Interviewer: One tyrosine in a target loop lies against both chains of this antibody Fv. The target is a DUF6894 domain-containing protein from Bradyrhizobium genosp. SA-3.

Target: MKATRYFFNFTGEGRTLVDEGGVELDNFEQVKAYASKRAAVLRENAYMVEDWTEWRVEILDSSLRVVLTLPLTECVSG

Starting design: VH: QVQLVQSGAEVKKPGASVKVSCKASGYTFTDHNMHWVRQAPGQGLEWMGTIYAKSGRTNYAQKFQGRVSMTRDTSTSTVYMELSSLRYEDTAVYYCAREQTIASLNEGGVIAISFDYWGQGTLVTVSS VL: QSVLTQPASVSGSPGQSITISCTGTSSDVGDGSYVSWYQQHPGKAPKLMIYENSRRPSGVSSRFSGSKSGNTASLTISGLQAEDEADYYCFSPASRNTLVFGGGTKLTVL

The two are predicted to dock like this:
């Protein structure tokens, strides 16, 4: 996998949180690590609902194609 | 066309309860969260709480904990706000307000929240 | 408790530009916060004019613009018109899990 721009959109509880800027990453290990980091920051938001089971992160490439979808509950271990 | 239509004005005595309805149309009801905001005569806007239309979960402002209850009926696309143990200072116009679904998330995990459509308001007067 | 401070009133003449300020703390208005602005005419429900600091909803005149610097958000109205006379409120999802409106600003067009 070559370096490319990825976008990390979060969905859950009546919200779609859009990453308009994206980030350039070199491989899928970096992509998954970054998704886990962003999920952790989101879960620290005092404003979030307590039920994370509905939340997912959708990761898009530069063509806006979904390349990975993870439940937020699986991002905790990162 | 998005519309939020609220129930009519009410007059209540101190100590009573009031239940205000807000019927939504023109969109998929469970896609949007709903908020309640009140405005006392001559005063500003005050956020009361949020109900998540799909799950029915609620988040209330601390000031109203124990006195406010928000519910919804997905079959009628209607949200309800009930305020109990009414006081004179609860005299206000009560608004339902729809939360915008698509929003930004910053680096620090802060979620943008804004209200794109509002009901017409329901005047609740508390008098003896 | 968090407070968003707005001037009680501002005024301007038709055709002028005016700015309404909304000042809070770094957690309310500062870095990473998102401010929205609402217009309310007497006896009417509020209307969303600006969201996410500077974005306009479809149908809102480009005469309305929003910005943020430090702990102050600003709503600027250019080319003032009589129908702009209303109350204006800022709003922020405060970092302490508290949604907060500013106290409101009455705009008079003279």
């Amino acid at each position: 996998m070559k370096a490319t721009r990825y976008f990390f959109n979060f969905t859950g509880e009546g919200r779609t949180l859009v990453d308009e800027g994206g980030v350039e990453l070199d491989n899928f290990e970096q992509v998954k690590a970054y998704a886990s980091k962003r999920a952790a920051v989101l879960r620290e938001n005092a404003y979030m609902v307590e039920d994370w089971t509905e939340w997912r992160v959708e990761i898009l490439d530069s063509s806006l194609r979904v390349v990975l979808t993870l439940p937020l509950t699986e991002c905790v271990s990162g | 066309q998005v519309q939020l239509v609220q129930s009519g004005a009410e007059v209540k005595k101190p100590g009573a309860s009031v239940k205000v309805s807000c019927k939504a149309s023109g969109y998929t009801f469970t896609d949007h969260n709903m908020h309640w905001v009140r405005q006392a005569p001559g005063q500003g806007l005050e956020w009361m709480g949020t109900i998540y239309a799909k799950s029915g979960r609620t988040n209330y402002a601390q000031k109203f904990q124990g006195r406010v209850s928000m519910t919804r009926d997905t079959s009628t696309s209607t949200v309800y706000m009930e305020l109990s143990s009414l006081r004179y200072e609860d005299t206000a116009v009560y608004y339902c307000a729809r939360e915008q679904t698509i929003a930004s998330l910053n680096e620090g995990g802060v979620i943008a929240i804004s209200f794109d459509y509002w009901g017409q308001g329901t005047l609740v007067t508390v008098s003896s | 408790q968090s407070v968003l401070t707005q001037p009680a009133s501002v005024s301007g003449s038709p055709g002028q530009s005016i700015t309404i300020s909304c000042t809070g703390t770094s957690s309310d208005v500062g870095d990473g916060s998102y401010v929205s602005w609402y217009q309310q005419h007497p006896g009417k429900a509020p209307k969303l004019m600006i969201y996410e600091n500077s974005r306009r909803p479809s149908g809102v005149s480009s005469r309305f613009s929003g910005s943020k610097s430090g702990n102050t958000a600003s709503l600027t109205i250019s080319g003032l018109q009589a129908e702009d006379e209303a109350d204006y409120y800022c709003f922020s999802p405060a970092s302490r899990n508290t949604l907060v409106f500013g106290g409101g600003t009455k705009l008079t067009v003279l």

How do they meet?

Designer: That residue is Tyr47. The antibody's CDR-H3 also pairs backbones with a target strand at Thr16 and Val18. All structures and outcomes here come from computation, not experiment. Numbering is sequential along each chain; binder residues carry VH or VL, and the rest are the target's.

Interviewer: What happens with VH S104T and VL R96K?

Designer: The CDR-H3 serine grazes Val18, and the CDR-L3 arginine grazes Ala46. The predicted effect is positive, making this the working design. Threonine hydrogen-bonds to Glu20, while lysine rests on Tyr47 and bonds to the backbones of Glu44 and Met48. Either swap could be responsible.

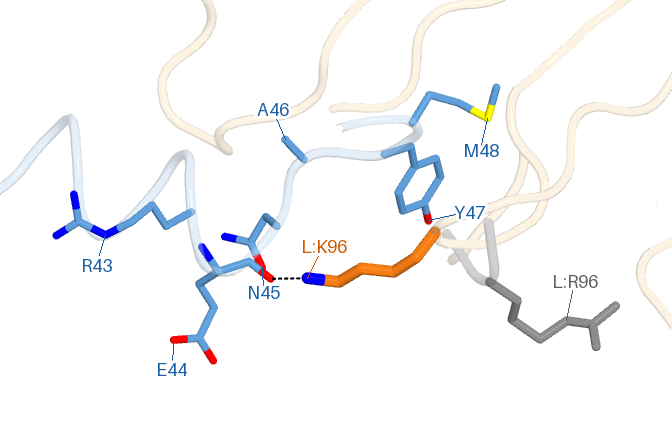
VL R96K near Glu44, Tyr47 and Met48, with the old binder overlaid on the new pose: old side chain gray, new orange, target residues blue. In every panel, a dashed line is a polar contact in that particular model; the text goes by what most predictions agree on, which may be fewer bonds.

Interviewer: And VH A103L with VL S95D?

Designer: The alanine pairs backbones with Thr16 and Val18; the serine brushes Tyr47. Predicted binding is about level, so neither swap stays. Leucine keeps the pairing and reaches Arg15 and Leu17, while aspartate remains peripheral. The backbone may be what counts at VH 103.

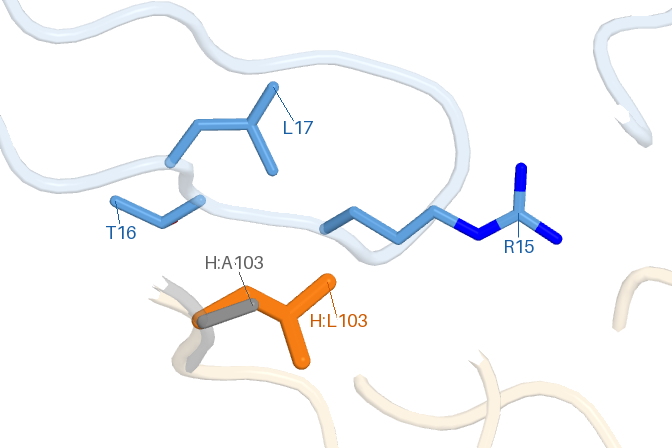
VH A103L beside Arg15, Thr16 and Leu17.

Interviewer: What about VH L105Y with VL N97L?

Designer: VH Leu105 lies against Phe10, Leu17, Asp19 and Arg38; the asparagine skims Met48 and Glu50. This candidate is a better predicted binder and becomes the working design. Tyrosine reaches Leu42, hydrogen-bonds to the Phe8 backbone and extends backbone pairing to Glu20. VL Leu97 hardly meets Tyr47, so tyrosine seems the likelier contributor, though this pair cannot establish that.

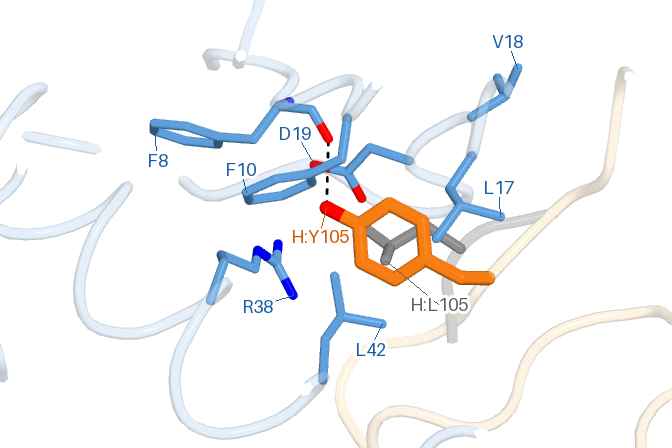
VH L105Y among Phe8, Phe10, Leu17 and Leu42.

Interviewer: How do VH G108N and VL L99W fare?

Designer: The glycine's backbone bonds to Asn45, and the leucine leans on Tyr47. The pair is predicted to weaken binding and is dropped. Tryptophan still meets Tyr47, but asparagine loses the Asn45 bond, perhaps because that loop shape needs glycine's flexibility.

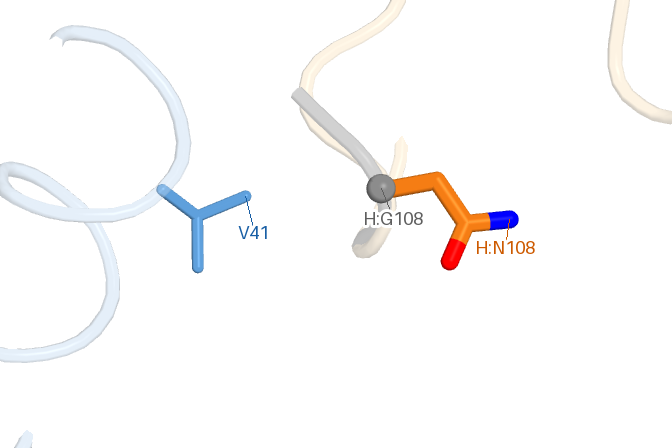
VH G108N near Val41.

Interviewer: VH N106R with VH I113G?

Designer: Both CDR-H3 residues make only light contact, asparagine with Glu20, isoleucine with Arg15 and Tyr47. The predicted effect is strongly negative. Arginine merely grazes Glu20, glycine has no lasting contact, and three other binder residues lose interactions with Arg15. The isoleucine may brace the loop there, and the working design keeps both originals.

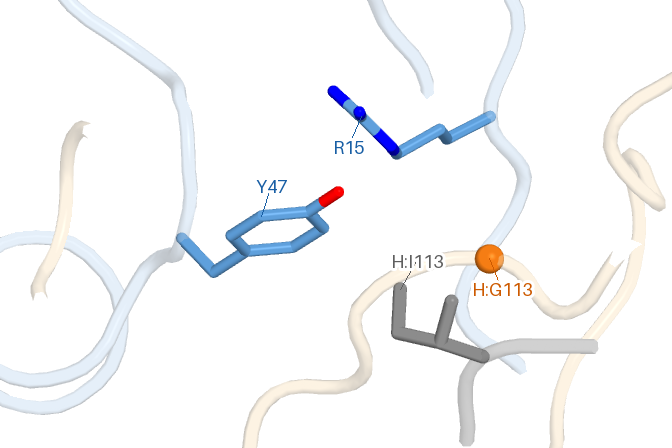
VH I113G near Arg15 and Tyr47.

Interviewer: Suppose the swaps are VH A103G and VH Y105N?

Designer: Alanine pairs with the strand; tyrosine fills the pocket around Phe10, Leu17 and Leu42. This is expected to be a much weaker binder and is discarded. Glycine preserves the pairing and asparagine bonds to Phe8, but the tyrosine's Leu42 contact and Glu20 bond disappear. A looser backbone and an underfilled pocket could both contribute.

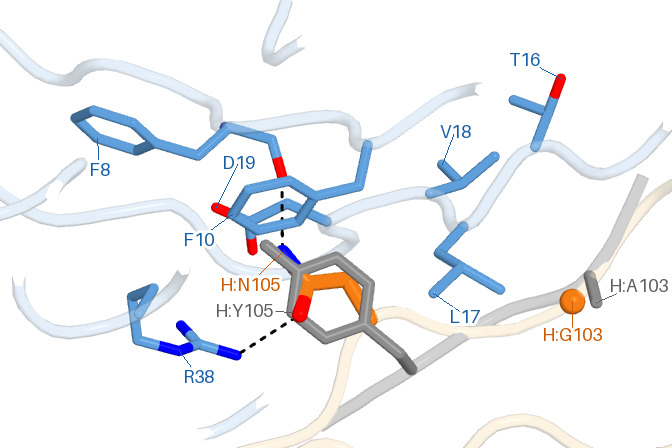
VH Y105N and VH A103G with Phe8, Phe10, Thr16 and Val18.

Interviewer: And VH Y105A with VL K96S?

Designer: Tyrosine occupies that pocket, while lysine now bonds to the Arg43 and Glu44 backbones. The candidate is a far poorer predicted binder, so both originals stay. Alanine touches only Leu17, and serine just brushes Tyr47. Both are probably too short to reach the former partners.

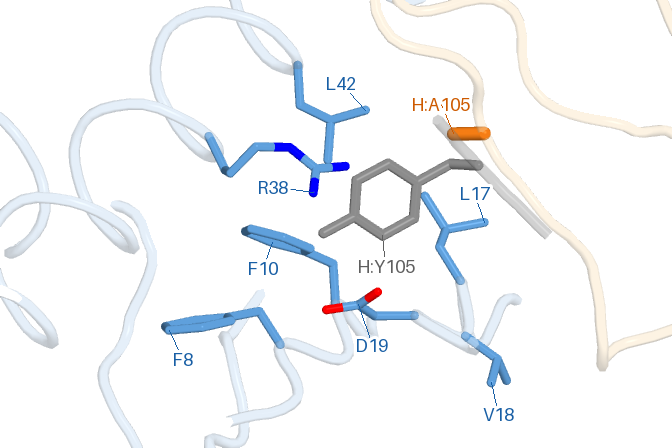
VH Y105A with Phe10, Leu17 and Leu42.

Interviewer: What of VH Y105R and VH G108R?

Designer: They replace the pocket tyrosine and the glycine bonded to Asn45. Together they are predicted to weaken binding greatly, and neither is kept. The Asn45 bond survives. VH Arg105 forms a salt bridge with Asp19 but sits near Arg38, where repulsion may offset that gain.

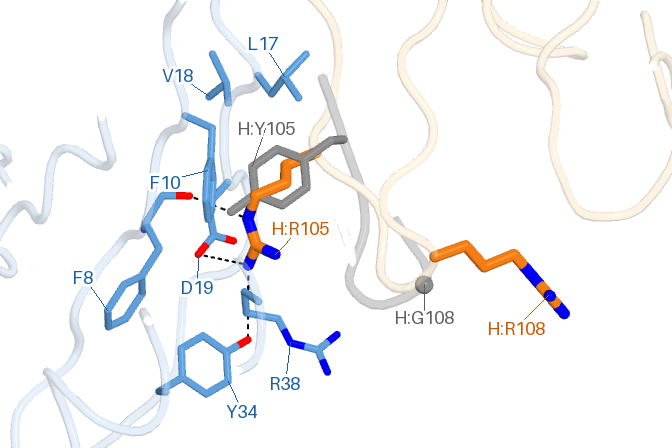
VH Y105R and VH G108R with Phe10, Asp19 and Arg38.

Interviewer: How about VH Y52R with VL Y34K?

Designer: The CDR-H2 tyrosine contacts Glu13 and hydrogen-bonds to Arg15 and the Met48 backbone; the CDR-L1 tyrosine bonds to Glu20. The predicted effect is large and negative, so the working design stands. Arginine pairs with Glu13 but approaches Arg15, and lysine loses steady contact. Charge repulsion and the missing Glu20 bond are both plausible causes.

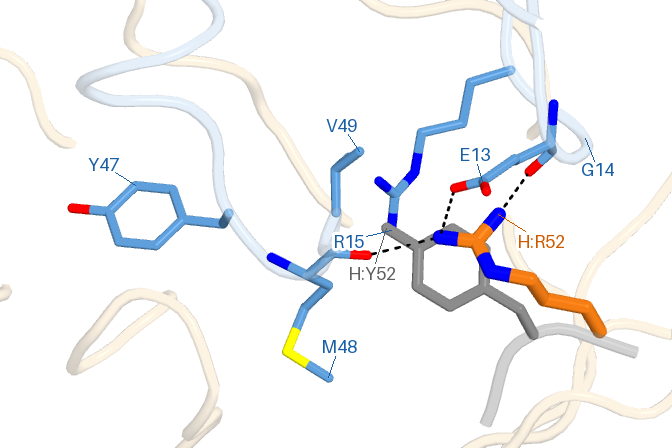
VH Y52R beside Glu13, Arg15 and Met48.

Interviewer: VH N33D alone?

Designer: This CDR-H1 asparagine bonds to the Glu13 backbone. The predicted effect is roughly neutral, and the swap is left out. Aspartate gains a salt bridge with Arg15, but VH Tyr52 loses its bond to Arg15 and VH Arg57 its bridge to Glu13. The changes may cancel.

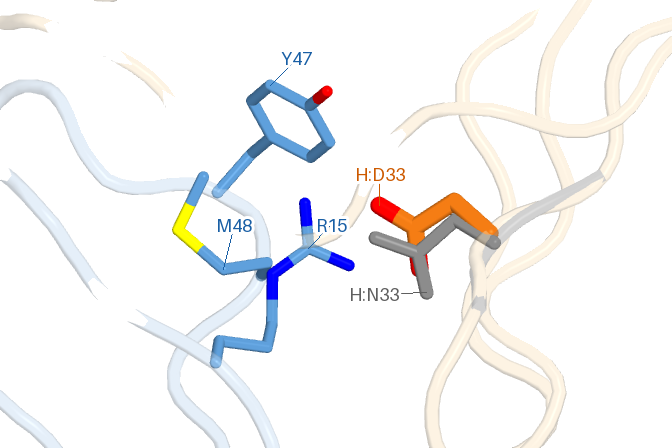
VH N33D with Arg15, Tyr47 and Met48, the old binder overlaid on the new pose.

Interviewer: What do VH T50W and VH G109N do?

Designer: The CDR-H2 threonine hydrogen-bonds to Tyr47; the glycine pairs backbones with Ala46. A much weaker binder is expected, so both swaps are dropped. Those bonds vanish, although asparagine finds Arg38, Val41 and Leu42. Tryptophan only skims Arg15 and Met48, and its bulk may disturb VH Tyr52, which loses its bonds to both.

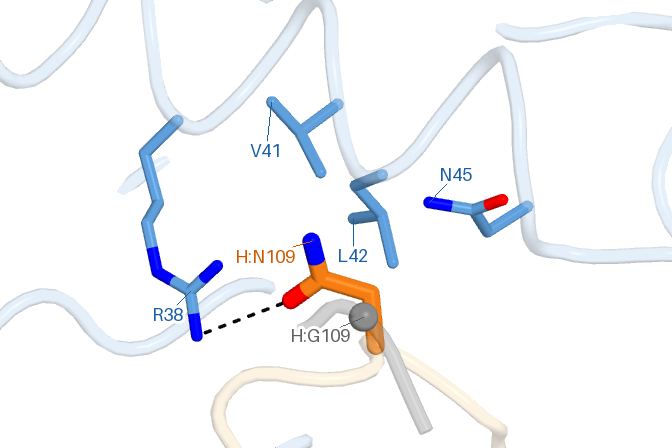
VH G109N with Arg38, Val41, Leu42 and Asn45.

Interviewer: And VH D31E with VH Y52H?

Designer: The aspartate grazes Gly14; the tyrosine spans Glu13, Arg15 and Met48. Predicted binding hardly moves, leaving the working design unchanged. Glutamate settles against Gly14, while histidine retains only a glancing contact with Glu13. New CDR-H3 packing may compensate, so the tyrosine's bonds appear replaceable.

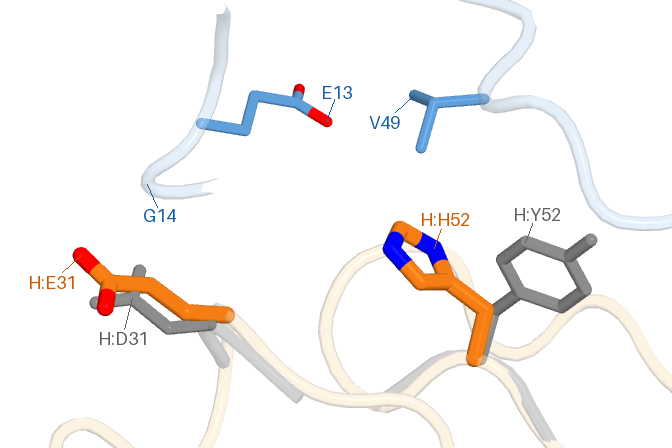
VH Y52H and VH D31E near Glu13, Gly14 and Val49, the old binder overlaid on the new pose.

Interviewer: What about VH T101S?

Designer: The threonine lies against Arg15 and pairs backbones with Thr16. This swap is predicted to strengthen binding and joins the working design. Serine keeps only the backbone bond, so its own contacts don't explain the gain. It may let the loops resettle: VH Tyr105 gains Arg38, VH Ile113 gains Tyr47, and VL Lys96 bonds to the Val49 backbone.

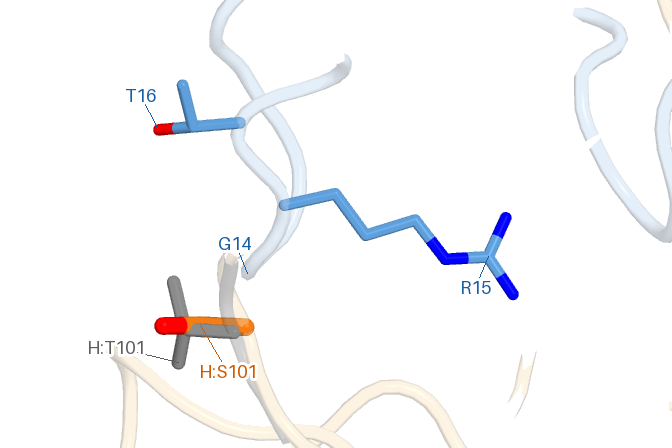
VH T101S beside Gly14, Arg15 and Thr16.

Interviewer: VH I102E together with VH Y105L?

Designer: The isoleucine brushes Thr16 and Val18; the tyrosine fills its pocket. This is a much poorer predicted binder and is set aside. Leucine gives up the Phe8 and Glu20 bonds and the Leu42 contact. Glutamate rests on Val18, possibly an unfavorable place for a charge.

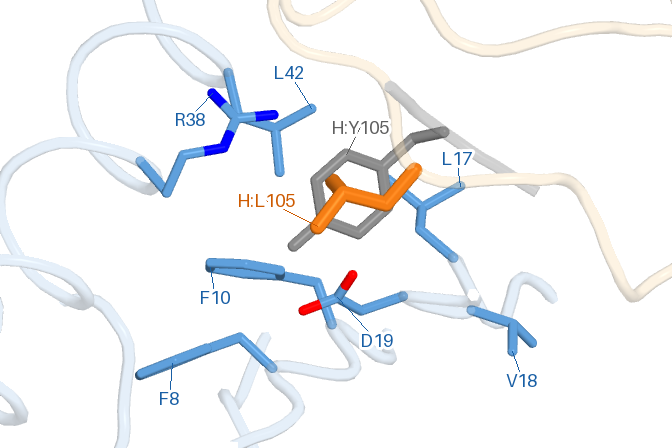
VH Y105L with Phe8, Val18 and Leu42.

Interviewer: How does VH Y105F with VL Y34V compare?

Designer: The VH tyrosine bonds to Phe8, and both tyrosines bond to Glu20. The pair is predicted to weaken binding sharply and is not adopted. Phenylalanine still meets Phe10, Leu17 and Leu42, but all three bonds go, and valine makes no lasting contact. The hydroxyls probably matter, though their shares cannot be separated.

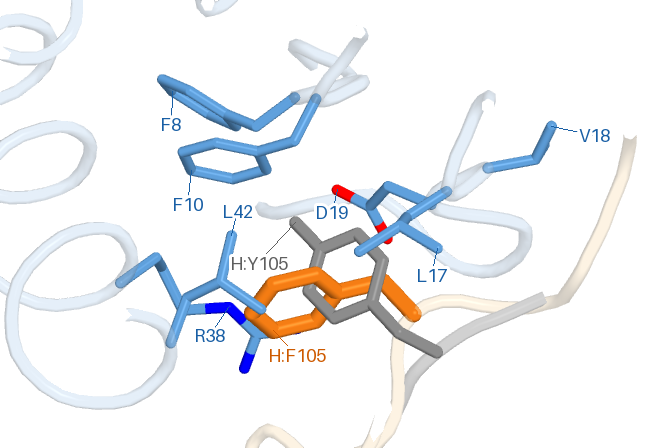
VH Y105F among Phe8, Phe10, Leu17 and Leu42.

Interviewer: And VH Y105L by itself?

Designer: The tyrosine spans the pocket from Phe8 to Leu42. The predicted effect is negative, so it stays. Leucine again loses Phe8, Glu20 and Leu42, while VH Trp47 and VH Thr50 release the target's Tyr47. This isolates tyrosine's advantage, likely from its reach and hydroxyl, and suggests VH I102E adds to the larger loss when paired.

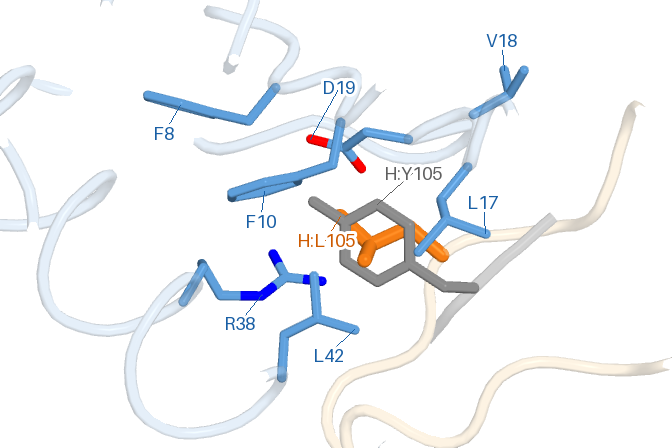
VH Y105L with Phe8, Phe10, Leu17 and Arg38.

Interviewer: Which design comes out best overall?

Designer: The one carrying VH T101S, S104T and L105Y with VL R96K and N97L. It is expected to be a far stronger binder than the start, and its interface is modelled with confidence.

Final design: VH: QVQLVQSGAEVKKPGASVKVSCKASGYTFTDHNMHWVRQAPGQGLEWMGTIYAKSGRTNYAQKFQGRVSMTRDTSTSTVYMELSSLRYEDTAVYYCAREQSIATYNEGGVIAISFDYWGQGTLVTVSS VL: QSVLTQPASVSGSPGQSITISCTGTSSDVGDGSYVSWYQQHPGKAPKLMIYENSRRPSGVSSRFSGSKSGNTASLTISGLQAEDEADYYCFSPASKLTLVFGGGTKLTVL

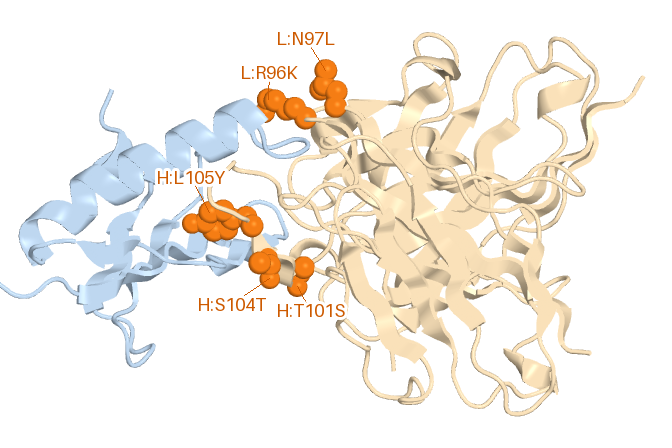
The whole final complex, target pale blue and binder pale orange, with side chains that differ from the start as orange spheres.

Interviewer: So what does this target want from a binder?

Designer: The predictions favor a CDR-H3 backbone paired with Thr16, Val18 and Glu20, with tyrosine at VH 105 supplying both hydrophobic packing and a bond to Phe8. They prefer serine to threonine at VH 101. The favored design also meets Arg15 with VH Glu99, holds Glu20 with VH Thr104 and VL Tyr34, reaches backbone oxygens with VL Lys96, and surrounds Tyr47 with VH Thr50, VH Ile113 and VL Leu99.

They disfavor leucine at VH 105. On the less certain evidence of paired swaps, they also disfavor shrinking that position or removing its hydroxyl, placing positive charges beside Arg15 or Arg38, adding bulk at VH 50, stripping the side chain from VH 113, and replacing the glycines at VH 108 and 109.